# Mutations in a minibinder against a Paraburkholderia BON domain-containing protein

The target is a BON domain-containing protein from Paraburkholderia.

Target sequence: MKNRYIPLLFALLAAQTLLSTTPTFAQPQAPQGASLPSLRDLKHPSPEDKQLIKAVRRKLSRTAGLNPSSVSVLAHNGIIVLTGTVPTQDEIGLATSAASQVPGVTSVIDKLTIRAPI

Starting binder sequence: SSMTLKEALKEAKEILEKDGPEAFKKYMKEVKKNIDQIELDSMDSLLMFINGLVLVQAIDKYKDNPEAIEEAKKEQIKQLDEFLKENS

All structures and binding effects described here are computed, not measured.

## Step 1: K32Y

Lys32, in binder helix 2, hydrogen-bonds to target Ser107. Introducing K32Y sharply decreases predicted affinity, and the starting design remains the parent. The variant cannot be placed reliably on the target, so its contacts offer no explanation.

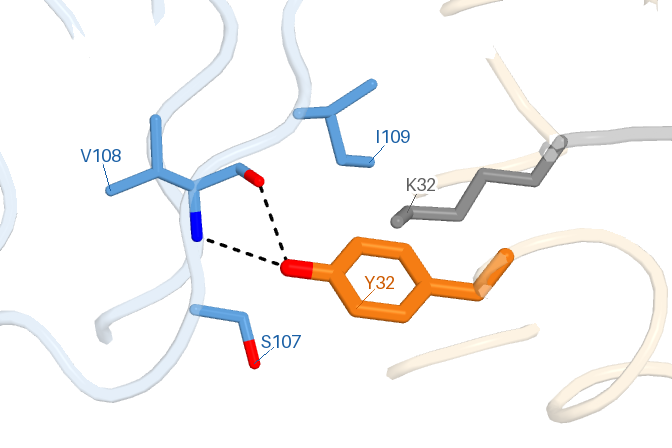
K32Y near target Ser107, Val108 and Ile109, with the old side chain gray, the new one orange and target residues blue. Here and below, any dashes link polar atoms that lie close in one sampled model; only those that persist from model to model count as bonds in the text.

## Step 2: D36Q

Asp36, also in binder helix 2, has no stable target contact. In the D36Q variant, the modelled interaction is greatly strengthened, and this design becomes the parent. Gln36 packs against and hydrogen-bonds to target Asp110, while binder Tyr62 loses its packing against target Gly33. The neutral amide probably supplies a hydrogen-bond donor where two carboxylates would repel.

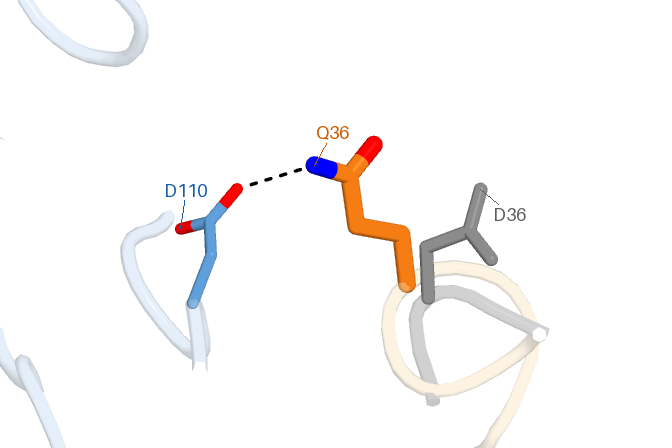
D36Q beside target Asp110.

## Step 3: L47A

Leu47, in binder helix 3, rests against target Leu39, Leu42 and Lys43. For L47A, predicted binding is much lower than the parent's, and leucine stays. Ala47 reaches only Leu42, the binder shifts, and its Gln79 loses a hydrogen bond to the target Pro37 backbone. A methyl group seems too small to fill this largely nonpolar patch.

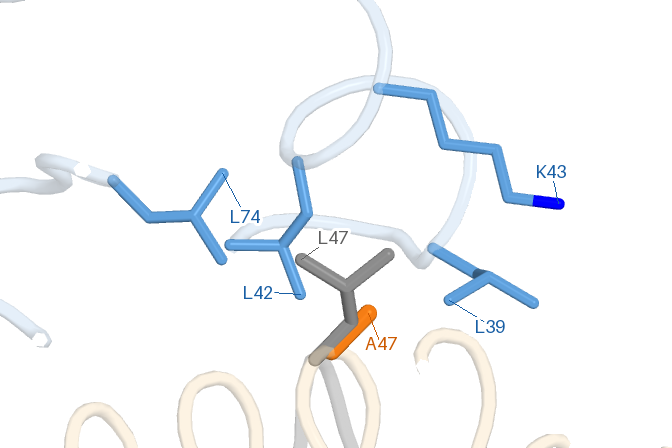
L47A among target Leu39, Leu42, Lys43 and Leu74.

## Step 4: L47K/E67D

The same leucine becomes lysine, while Glu67, in binder helix 4 and without stable target contacts, becomes aspartate. Computed affinity declines steeply from the parent, and neither mutation is kept. In a shifted pose, Lys47 only grazes target Leu42 and Leu74, and Asp67 remains unengaged. A charge in the nonpolar patch is the likelier cause, although the mutations are not tested separately.

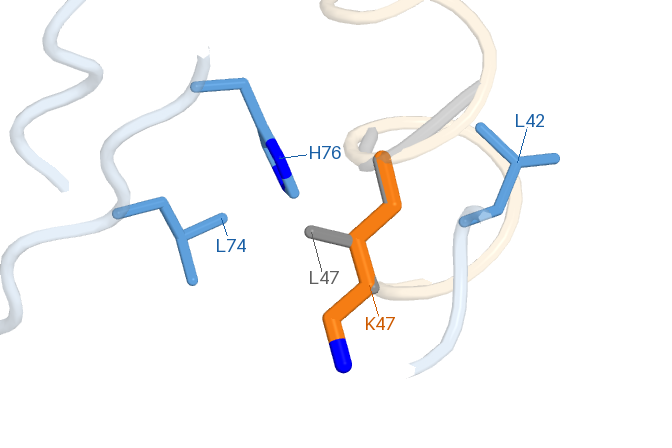
L47K near target Leu42, Leu74 and His76, with the parent superposed on the new pose.

## Step 5: N51E

Asn51, in binder helix 3, hydrogen-bonds to the target Pro37 backbone and packs against Pro37 and Leu42. N51E is predicted to strongly disfavor binding and is dropped. The binder moves, with Glu51 contacting target Tyr5 and hydrogen-bonding to His76, while binder Gln79 releases target Pro37 and Ser38. A carboxylate cannot donate a hydrogen bond to a backbone carbonyl, which may explain the rearrangement.

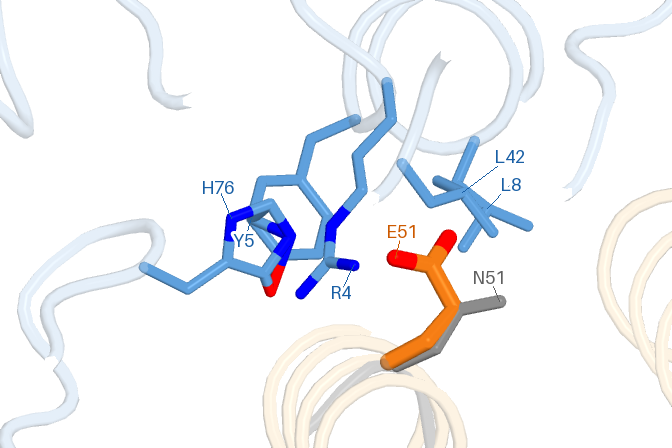
N51E near target Tyr5, Leu42 and His76, with the parent superposed on the new pose.

## Step 6: L47W/L55V

Tryptophan replaces binder Leu47 at the patch around target Leu42, and valine replaces Leu55, a helix 3 residue that brushes target Leu36. With L47W/L55V, the binder is expected to grip about as well as the parent, which is retained. The pose shifts, placing Trp47 against target Leu42, Lys43 and Leu74, and Val55 against Leu36. Position 47 apparently accepts a larger hydrophobic group, at least in this pairing.

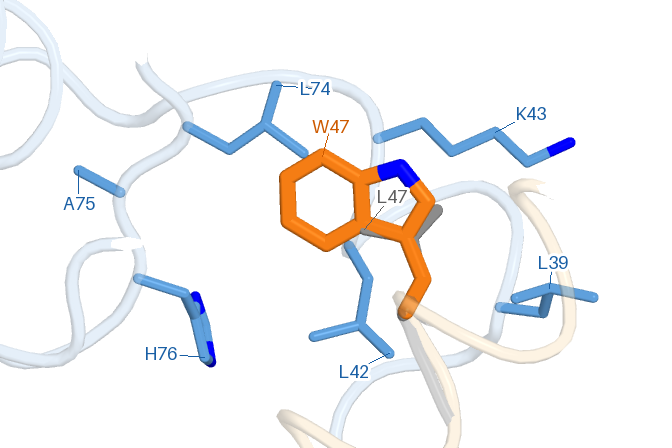
L47W near target Leu42, Lys43 and Leu74, with the parent superposed on the new pose.

## Step 7: I38V

Ile38, in a binder loop, hydrogen-bonds through its backbone to target Lys111. Introducing I38V leaves predicted affinity essentially unchanged, and the parent stands. Val38 keeps the bond, as expected of a main-chain interaction.

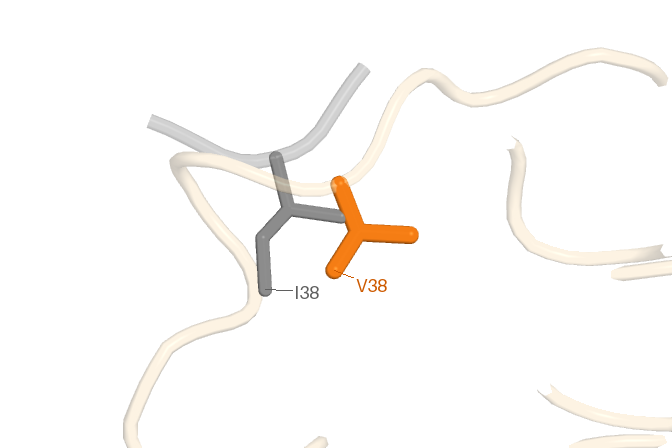
I38V, with no target residue near enough to be drawn.

## Step 8: L55Y

Binder Leu55, in marginal contact with target Leu36, becomes tyrosine. In the L55Y variant, the modelled interaction is preserved, and the parent is unchanged. Tyr55 packs against Leu36, as Val55 does, suggesting that closer contact here adds little.

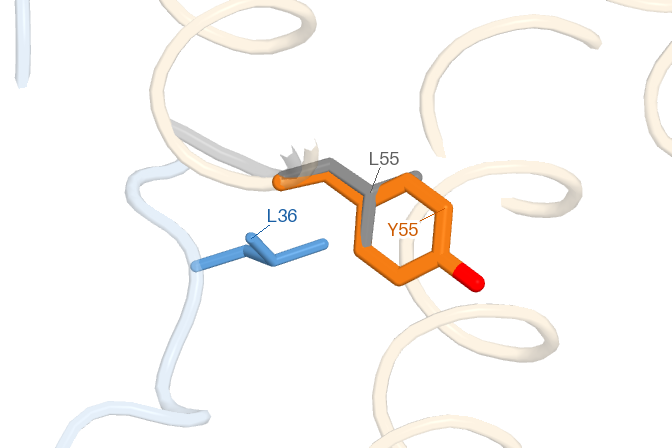
L55Y beside target Leu36.

## Step 9: D44K/V54G

In binder helix 3, Asp44 forms a salt bridge with target Lys43, and Val54 lies against target Leu36 and Pro37. For D44K/V54G, predicted binding is far lower, and both mutations are discarded. No reliable pose emerges. Lys44 could repel Lys43, while glycine could remove packing and destabilize the helix; either or both may be responsible.

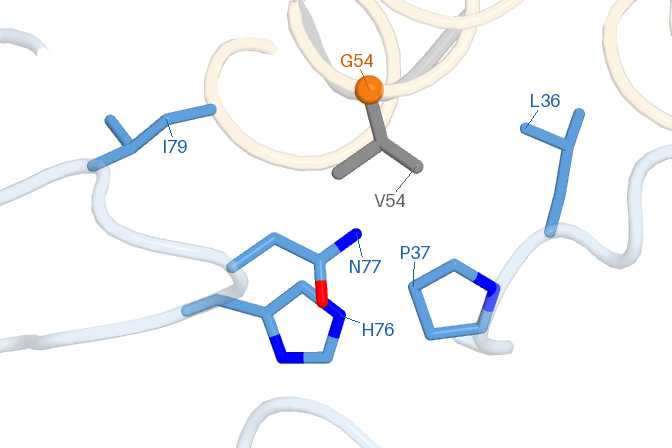
V54G near target Leu36, Pro37 and Ile79, with the variant superposed on the parent's pose.

## Step 10: N51D

Aspartate keeps the shape of binder Asn51 but lacks the amide that bonds to the target Pro37 backbone. Computed affinity for N51D falls far below the parent's, and asparagine stays. The complex is too uncertain to assign contacts. Together with N51E, this suggests that negative charge, more than length, is the difficulty.

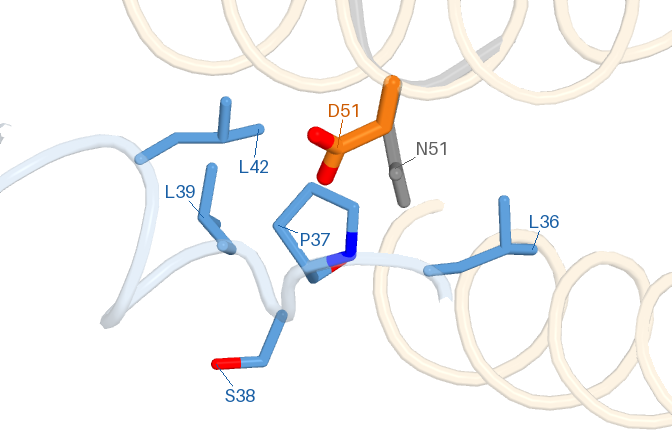
N51D near target Leu36, Pro37 and Leu42, with the variant superposed on the parent's pose.

## Step 11: Y62K

Tyr62, in binder helix 3, lightly touches target Ala34. Y62K has a roughly neutral influence on predicted binding and is not carried forward. The pose shifts, and Lys62 only skims target Gly33 and Ala34, consistent with a peripheral position.

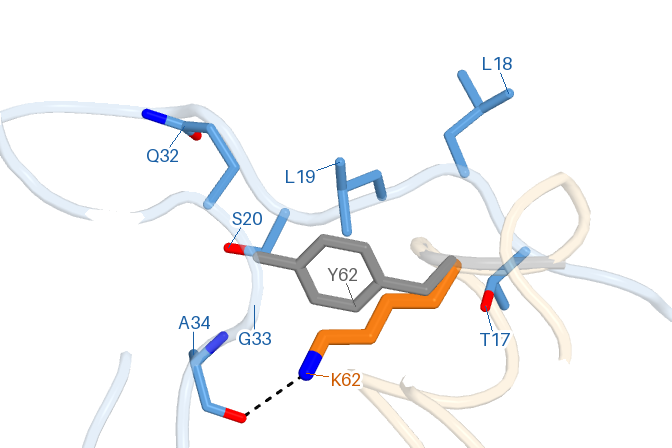
Y62K near target Gln32, Gly33 and Ala34, with the parent superposed on the new pose.

## Step 12: Q57N

Gln57, in binder helix 3, hydrogen-bonds to the target Asn77 backbone. With Q57N, the binder is expected to grip less well, so glutamine is retained. In the shifted pose, Asn57 lacks that bond and makes only glancing contact with target Ile79 and Thr106. One methylene shorter, its amide probably cannot span the gap.

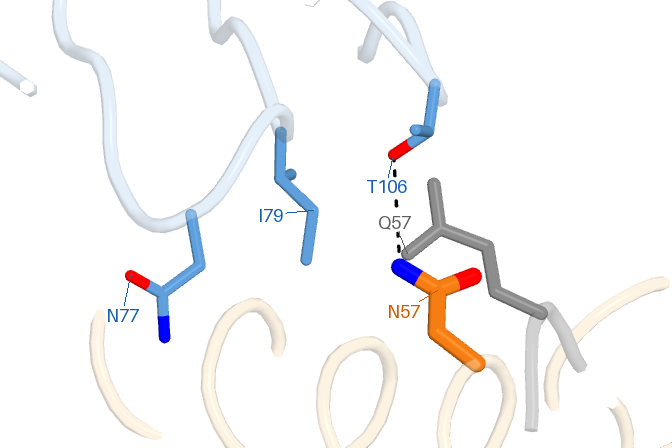
Q57N near target Asn77, Ile79 and Thr106.

## Step 13: K32F/N51V

Hydrophobic residues replace binder Lys32 and Asn51, which hydrogen-bond to target Ser107 and the Pro37 backbone, respectively. Introducing K32F/N51V increases predicted affinity, and both mutations enter the parent. Phe32 lies along target strand residues Ser107, Val108 and Ile109, and Val51 meets target Leu36 and Pro37. Binder Ile50 also gains contact with target Leu42, and binder Tyr62 bonds to the target Gly33 backbone.

Nonpolar packing plausibly outweighs the lost hydrogen bonds, but neither mutation can be credited alone. The contrast with K32Y could reflect either tyrosine's hydroxyl or the presence of Val51 here.

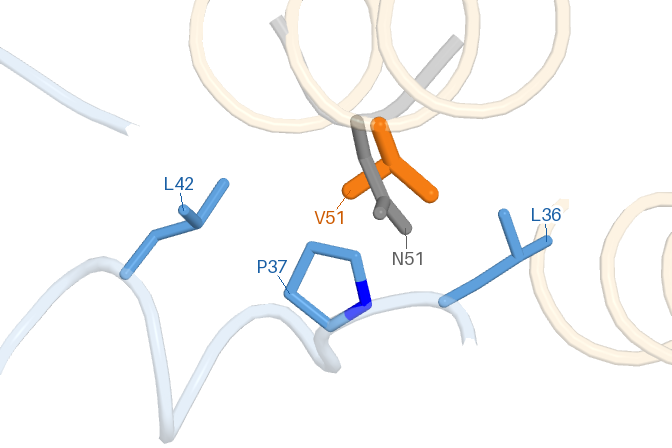
N51V near target Leu36, Pro37 and Leu42.

## Step 14: I50V

Ile50, in binder helix 3, contacts target Leu42, His76 and Val81. For I50V, predicted binding is higher, and the variant becomes the parent. Val50 sits against target Leu42 and Ile79, while binder Leu46 gains contact with target Lys111. The slightly smaller side chain may let the helix settle better against the target's strands.

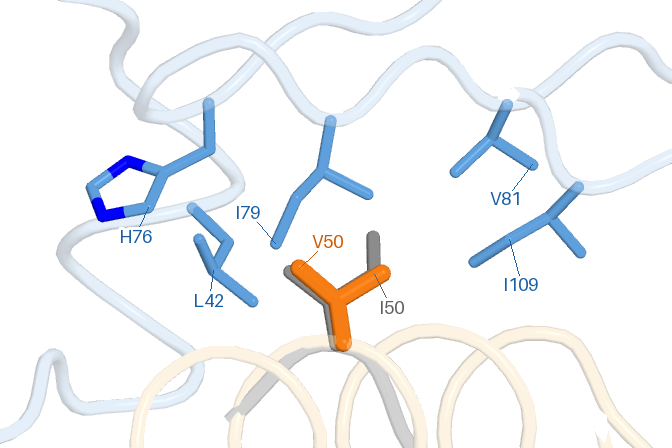
I50V among target Leu42, His76, Ile79 and Val81.

## Step 15: V54L

Binder Val54, which rests against target Leu36 and Pro37, becomes leucine. Computed affinity drops sharply from the parent, and valine stays. Leu54 keeps Pro37 but trades Leu36 for target His76 and Ile79, while binder Gln57 loses both its bond to Asn77 and its packing against Ile79. The longer side chain likely crowds out Gln57, a cost that new packing elsewhere does not appear to offset.

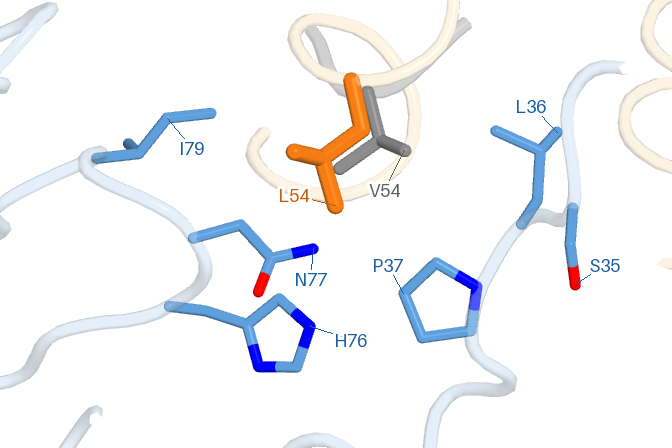
V54L near target Leu36, Pro37, His76, Asn77 and Ile79.

## Step 16: Q36D/V50I

Two binder positions revert to their starting residues. Gln36 hydrogen-bonds to the target Asp110 side chain and the Asp110 and Leu112 backbones, and Val50 contacts target Leu42 and Ile79. Q36D/V50I is predicted to strongly disfavor binding and is not kept. Asp36 loses those bonds and merely brushes target Lys111, while Ile50 resumes its earlier contacts. Steps 2 and 14 suggest that both reversions contribute.

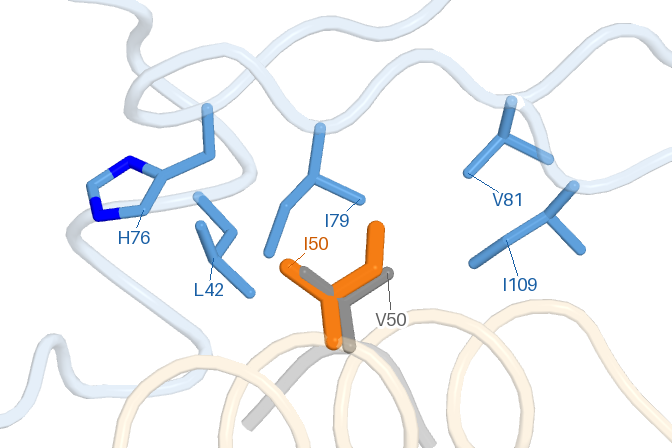
V50I among target Leu42, His76, Ile79 and Val81.

## Step 17: F49Y

Phe49, in binder helix 3, leans against target Ile109. With F49Y, the modelled grip is about the same, and the parent is retained. Tyr49 keeps the contact, suggesting that the ring provides the packing and the hydroxyl adds little.

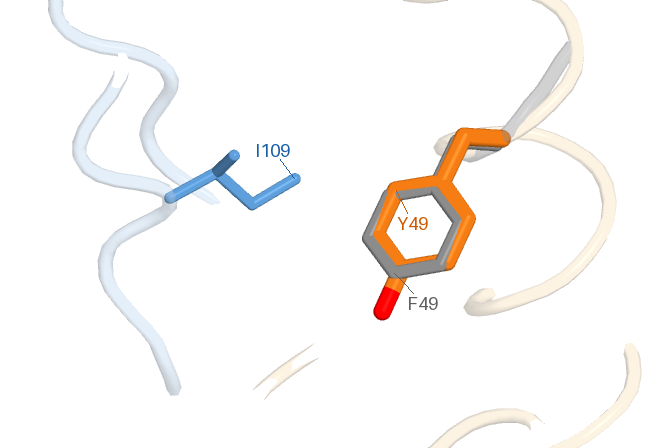
F49Y beside target Ile109.

## Final design: K32F/D36Q/I50V/N51V

The best design of the series has a confidently modelled interface and is predicted to bind far better than the starting binder.

Final binder sequence: SSMTLKEALKEAKEILEKDGPEAFKKYMKEVFKNIQQIELDSMDSLLMFVVGLVLVQAIDKYKDNPEAIEEAKKEQIKQLDEFLKENS

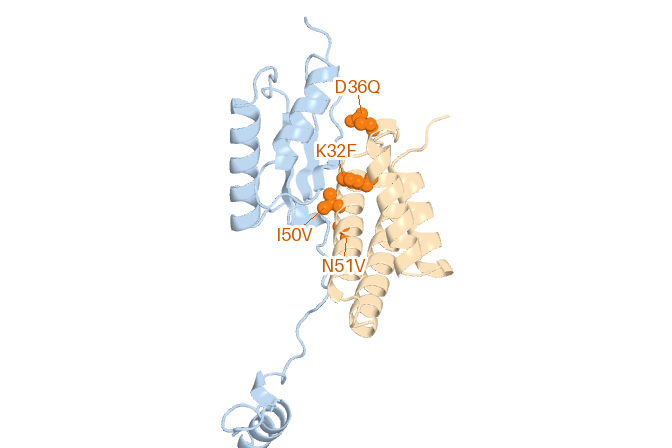
The final complex, with the target pale blue, the binder pale orange and the K32F/D36Q/I50V/N51V side chains as orange spheres.

The predictions favor a closely fitted hydrophobic face on binder helix 3. It has a large nonpolar residue at 47 against target Leu42 and Lys43, valine at 50 against Leu42 and Ile79, and valine at 54 against Leu36 and Pro37. Binder Val51 and Phe32 are favored as a pair. Glutamine suits two polar sites, position 36 facing target Asp110 and position 57 reaching the Asn77 backbone. The binder also keeps its Asp44 salt bridge to target Lys43, untested alone, and its backbone bond from position 38 to Lys111.

Binder positions 38, 49, 55 and 62 tolerate the substitutions tried. The predictions argue against acidic residues at 36 or 51, alanine or probably lysine at 47, extra bulk at 50 or 54, a shorter amide at 57, K32Y on its own, and the D44K/V54G pair.